The target is a PAS domain-containing protein from the bacterial family Paracoccaceae, and the sequence here may cover just one domain. Its binding site spans helices, strands and loops, with a nonpolar patch bordered by several arginines.

Target sequence: MTSGSIPTPDTSTSRVVPLWHWQDGPTGAMLARVQHQWAALRHGTAPPARADLRPEALGPALPCAFLIDRAHPGKLRFRLAGQHLSRLMGLDVRGMPLRAFFELGDRSALMEKAEQVFEQPAMLRLQLVSDAQGCTVLDGQMLLLPLRGRSGRVDRALGVLATDGPLGLPPRRFRIRRAALSALDPCRDPTPGSPAGAAPRRGRGRVLTVIKGGKV

Starting 92-residue minibinder: SKNMTRKERQDKVDTLIFYLLIAADGNDEKDVLKAAKRMAEFLSSITEKQRREIIDKLYARGILNALADINLENPEIIKYRDQAKKIVEKLL

Every structure and outcome below is a computer prediction, with nothing measured in the lab. Each candidate is ranked against the parent sequence, meaning the best design so far. Swapped residues always belong to the binder, and the residues they contact belong to the target.

True or false: valine in place of Ile22 raises predicted affinity? In the binder's first helix, this isoleucine rests on Pro55 and makes a backbone hydrogen bond to Arg50.

Prediction: False; affinity stays about level, and the parent stands. Valine only grazes Arg50 and Leu80, suggesting some tolerance for looser contact here.

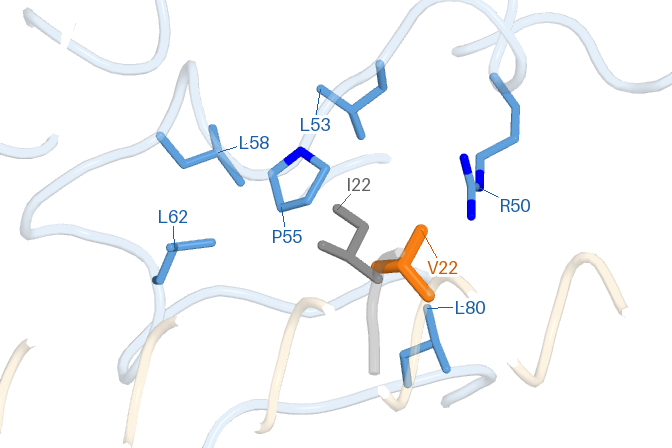
Valine (orange) in place of Ile22 (gray), with target residues including Arg50, Pro55 and Leu80 in blue. The close-ups each come from a single predicted structure, whose polar contacts are dashed; the text goes by what most predictions agree on, which may be fewer bonds.

Would the modelled binder hold more firmly with tyrosine in place of Phe18, whose ring lies against Leu62, Ala65, Phe66, Leu80, Ala81 and Gly82?

Prediction: No, less firmly. Tyrosine hydrogen-bonds to the Ala65 backbone but loses Phe66. Burying its hydroxyl may cost more than the bond repays.

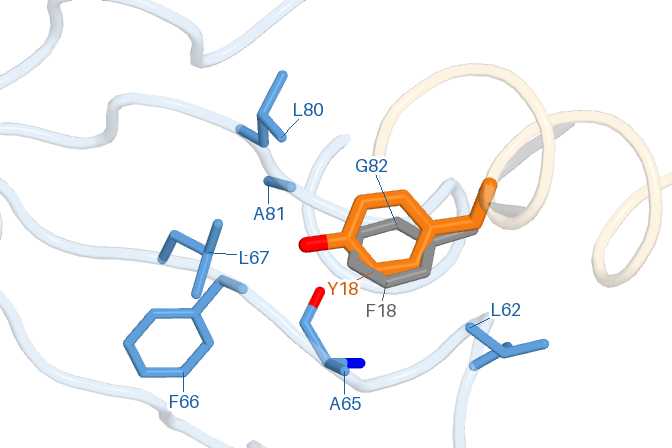
Tyrosine in place of Phe18, near the target's Ala65 and Phe66.

Compared with the parent sequence, does valine in place of that same Phe18 improve computed binding?

Prediction: Yes, greatly, and this becomes the parent. Valine touches just Leu62 and Gly82, while binder Ile22 gains contact with Leu80 and binder Asp31 with Arg54. Despite its many contacts, the ring may have kept the helix from settling.

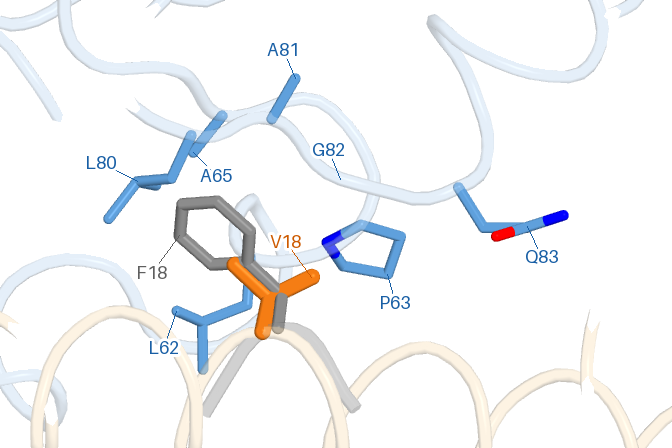
Valine in place of Phe18, near the target's Leu62 and Gly82.

Gain, loss or wash: tryptophan in place of Gln10, plus alanine in place of Tyr19? Gln10 brushes Arg87, while Tyr19 contacts Pro55 and Leu62 and hydrogen-bonds to Glu56.

Prediction: A large loss. Tryptophan leans on Arg87 and new contacts form elsewhere, but alanine keeps only Pro55. Losing the tyrosine is a plausible cause, though neither swap is tested alone.

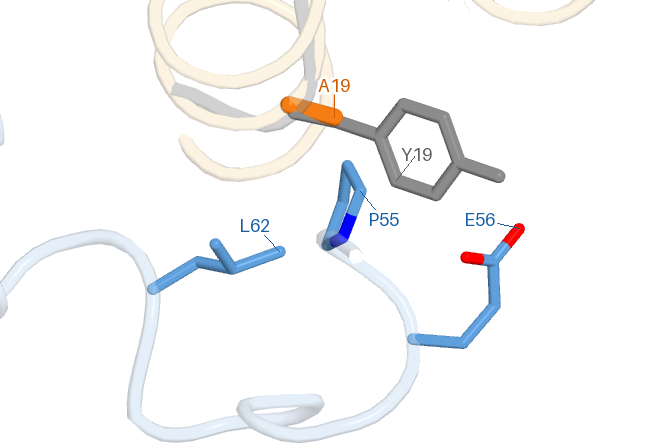
Alanine in place of Tyr19, with the target's Pro55, Glu56 and Leu62.

Does predicted binding go down with tryptophan in place of Thr15 and aspartate in place of Ile22? Thr15 touches Leu62, and the Ile22 side chain meets Pro55 and Leu80.

Prediction: Yes, sharply, and no reliable bound arrangement emerges. A charge in nonpolar surroundings could be responsible, as could the tryptophan's bulk.

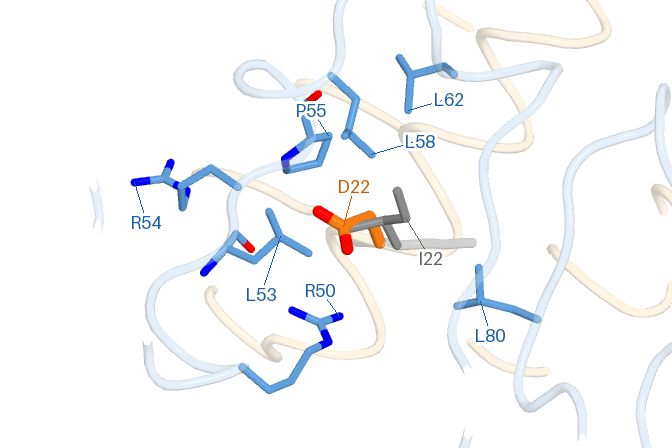
Aspartate in place of Ile22, overlaid on the parent's pose near the target's Pro55 and Leu80.

Is modelled binding preserved, improved or reduced with tyrosines in place of both Thr15 and Ile17? Thr15 sits against Leu62, while Ile17 has no steady partner.

Prediction: Improved, and both swaps carry forward. Tyr15 reaches Gly59 as well as Leu62, and Tyr17 skims Ala81 and Gln83. Broader coverage may help, but the credit cannot be divided.

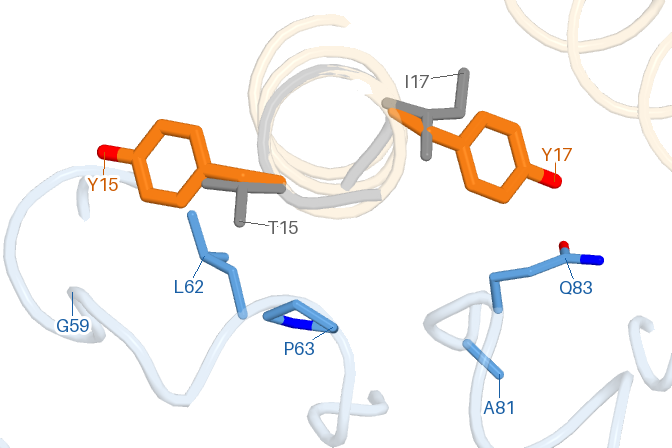
Tyrosines in place of Thr15 and Ile17, with the target's Gly59, Leu62, Ala81 and Gln83.

True or false: asparagine in place of Asp28, a loop residue salt-bridged to Arg54, boosts predicted affinity?

Prediction: False; affinity holds about level, so the parent stays. Asparagine hardly reaches Arg54, but binder Asp31 also engages that arginine and may compensate.

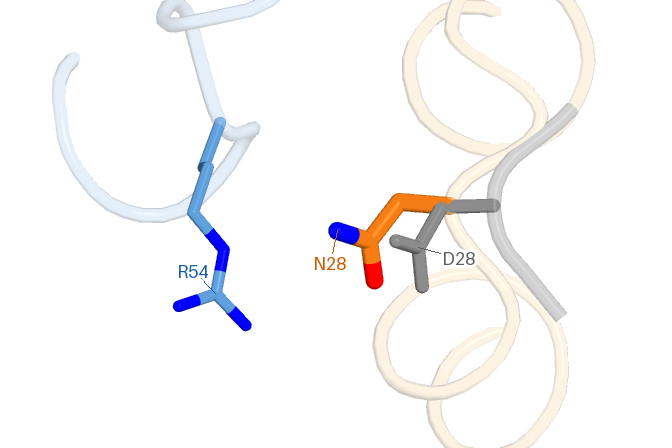
Asparagine in place of Asp28, beside the target's Arg54.

Would glutamate in place of Tyr59, which rests on Gln83 from the binder's fourth helix, give a firmer modelled hold?

Prediction: No, a weaker one. Glutamate keeps Gln83 and adds a salt bridge to Arg87, so the contacts alone do not explain the drop. Perhaps an exposed charge pair is worth less than aromatic packing.

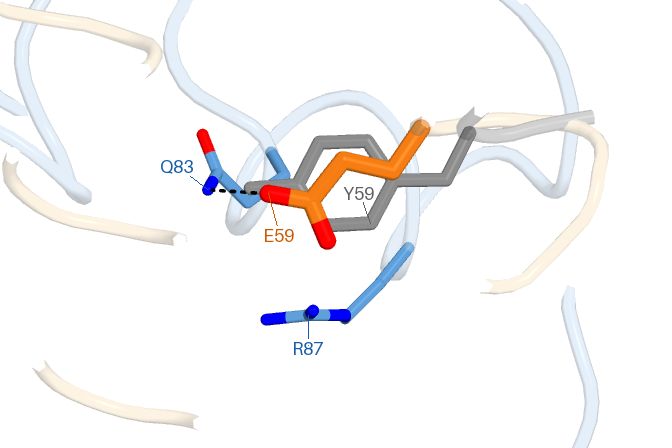
Glutamate in place of Tyr59, with the target's Gln83 and Arg87.

Does computed binding improve on the parent with tyrosine in place of Val18, which touches Leu62 and Gly82?

Prediction: No, it declines steeply. The ring adds Ala65, Leu80 and Ala81, but binder Tyr15 loses Gly59 and binder Tyr19 loses Leu62. Bulk here seems to lift its neighbours off the target.

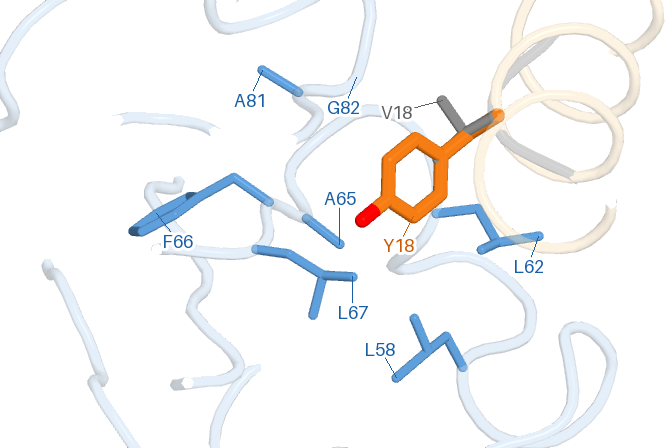
Tyrosine in place of Val18, among the target's Leu62, Ala65, Ala81 and Gly82.

Is arginine in place of Gln10, which only brushes Arg87, a gain, a loss or a wash?

Prediction: A wash, leaving the parent unchanged. The new arginine lies against Arg87, and repulsion between like charges may cancel the added contact.

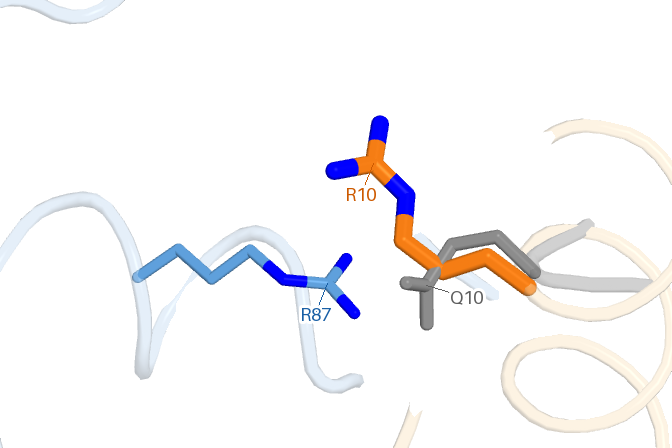
Arginine in place of Gln10, beside the target's Arg87.

Does expected binding fall with isoleucine in place of Ala23 and glutamate in place of Asp69? Ala23 grazes Pro55, and Asp69, in the fourth helix, forms a salt bridge with Arg94.

Prediction: Yes, a long way, and the binder cannot be placed with confidence. Crowding near Pro55 or a disturbed salt bridge might be the cause.

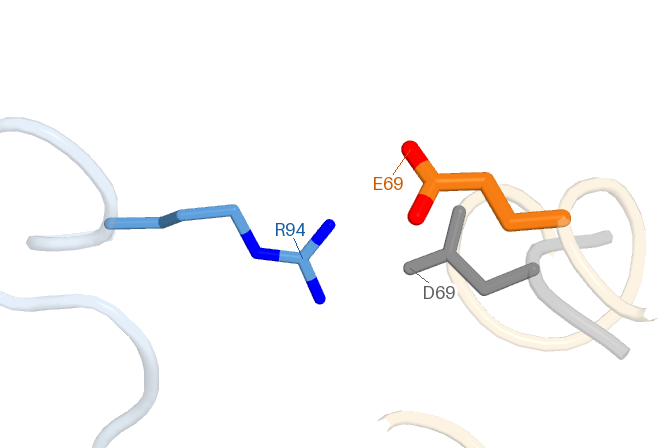
Glutamate in place of Asp69, overlaid on the parent's pose beside the target's Arg94.

Is predicted binding preserved, improved or reduced with leucine in place of Ile22, the partner of Arg50, Pro55 and Leu80?

Prediction: Preserved, and the parent keeps isoleucine. Leucine retains those contacts and adds Leu67, suggesting that similarly sized nonpolar side chains serve about equally well.

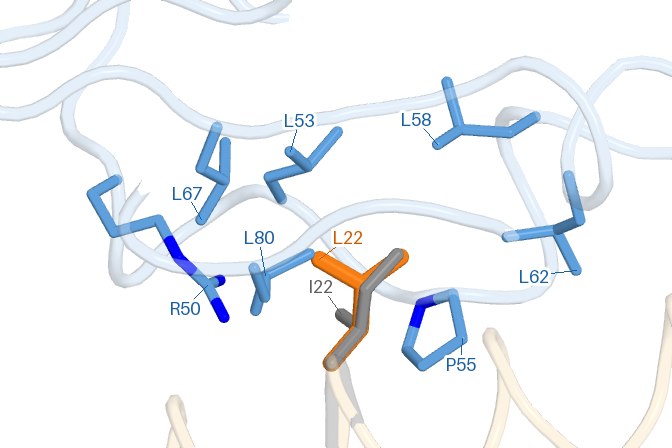
Leucine in place of Ile22, with the target's Arg50, Pro55, Leu67 and Leu80.

True or false: tyrosine in place of Asp25 increases computed affinity? The aspartate forms salt bridges with Arg50 and Arg79 and touches Leu80.

Prediction: False; affinity drops heavily. Tyrosine contacts those residues plus Leu67 and hydrogen-bonds to Arg156, but the salt bridges vanish. This arginine cluster probably needs a negative partner.

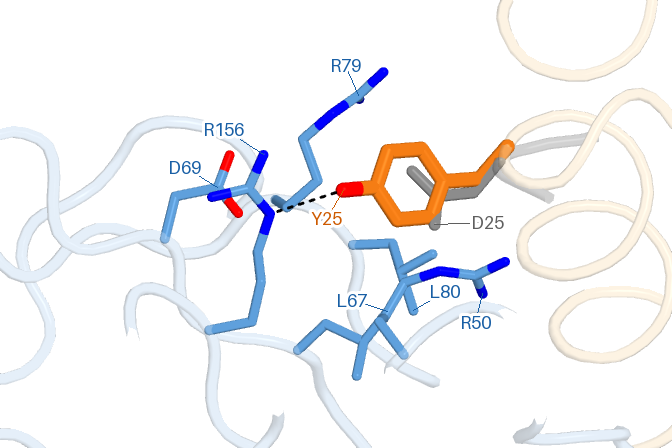
Tyrosine in place of Asp25, among the target's Arg50, Arg79 and Arg156.

Would the modelled grip tighten with glutamate in place of that same Asp25 and aspartate in place of Gly26, which lightly touches Arg50?

Prediction: No, it loosens greatly. Glu25 pairs with Arg79 and Arg156, and Asp26 with Arg50, so the contacts offer no clear explanation. Adjacent acids may repel each other, or the helix may need its glycine.

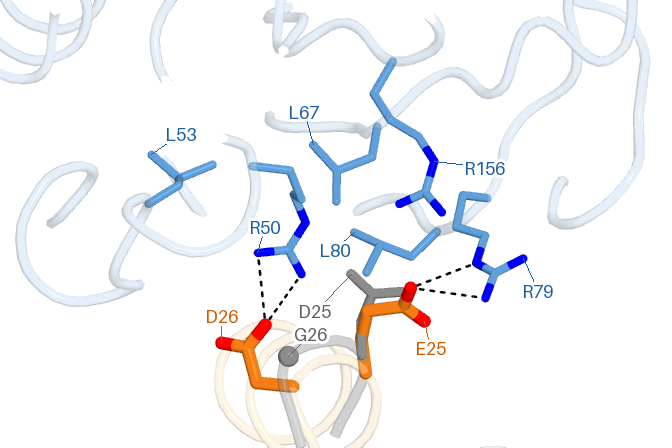
Glutamate and aspartate in place of Asp25 and Gly26, near the target's Arg50, Arg79 and Arg156.

Does predicted binding improve with tryptophan in place of Tyr15 and tyrosine in place of Ile22? Tyr15 covers Gly59 and Leu62, while Ile22 engages Arg50, Pro55 and Leu80.

Prediction: No, it declines sharply. Trp15 hydrogen-bonds to the Gly59 backbone, and Tyr22 reaches more target leucines but loses the backbone bond to Arg50. Either larger side chain could disturb how the helix sits.

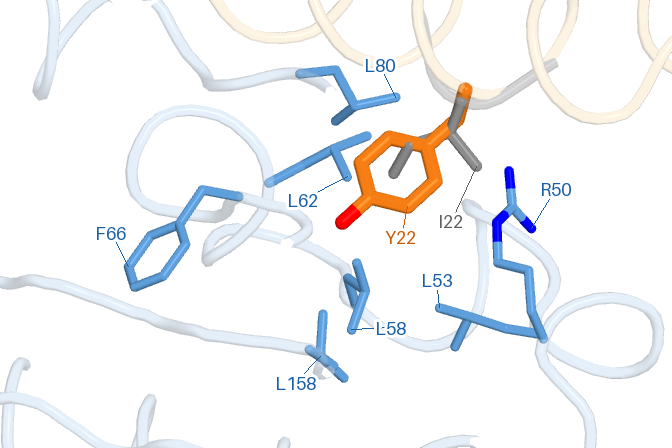
Tyrosine in place of Ile22, near the target's Arg50, Leu58, Leu62 and Leu80.

Gain, loss or wash: serine in place of Leu21, which touches Leu80, with aspartate in place of Tyr59, which touches Gln83?

Prediction: A loss. Both contacts persist, and Asp59 adds a salt bridge to Arg87. This echoes the earlier glutamate at 59, though serine's smaller nonpolar surface may also matter.

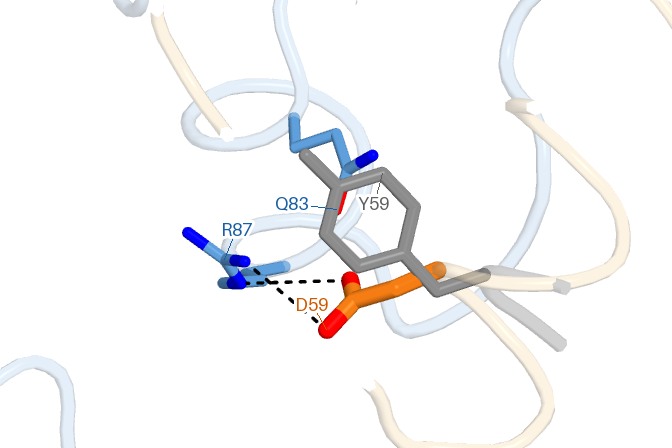
Aspartate in place of Tyr59, with the target's Gln83 and Arg87.

Does computed binding go down with glycine in place of Val18, removing the side chain that meets Leu62 and Gly82?

Prediction: No, it goes up, and the swap is kept. Glycine scarcely reaches Leu62, but the binder's Tyr17, Ile22 and Asp31 gain contact with the target's Gln83, Leu58 and Pro55, respectively. Closer seating may outweigh glycine's usual cost to helix stability.

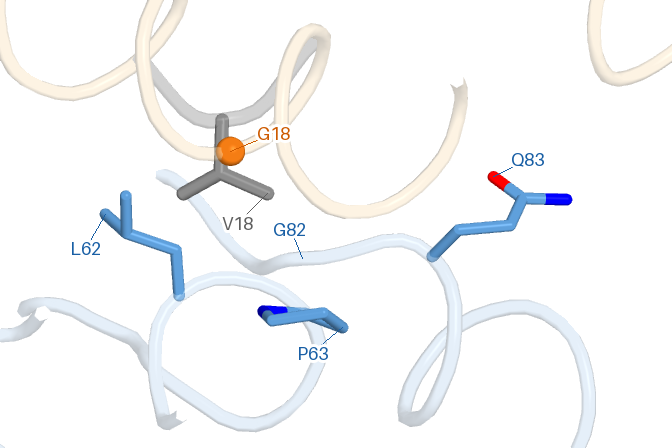
Glycine in place of Val18, near the target's Leu62 and Gly82.

That candidate is the best overall. It differs from the start by Tyr15, Tyr17 and Gly18, is predicted to bind far better, and has a confidently modelled interface.

Final sequence: SKNMTRKERQDKVDYLYGYLLIAADGNDEKDVLKAAKRMAEFLSSITEKQRREIIDKLYARGILNALADINLENPEIIKYRDQAKKIVEKLL

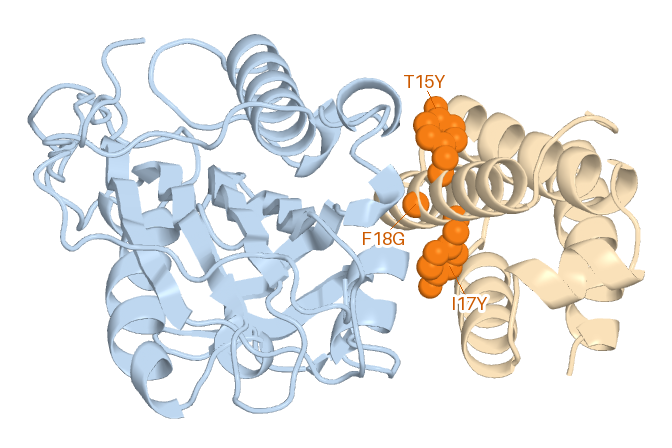
The final complex, with the target pale blue, the binder pale orange and side chains that differ from the start as orange spheres.

For this target, the predictions favor a first helix lying close against the nonpolar patch. The clearest preference is for a tiny residue at binder position 18, where glycine ranks above valine, valine far above phenylalanine, and tyrosine last. Around it, they favor tyrosines at 15 and 17, tested as a pair, a medium aliphatic side chain at 22, and aspartate at 25 facing the target's Arg50 and Arg79. Keeping the binder's Tyr19 and Leu21 also looks sensible, though that evidence comes from paired swaps.

Farther out, the best model keeps binder Tyr59 on the target's Gln83, while the binder's Asp14, Asp31 and Asp69 pair with the target's Arg87, Arg54 and Arg94. Binder positions 10 and 28 tolerate the swaps tried. The predictions argue against rings at 18 or 25, acids at 59 and, less certainly, a charge or ring at 22. Extra contacts and salt bridges are no guarantee of better predicted binding, so judge each swap by how the whole helix fits.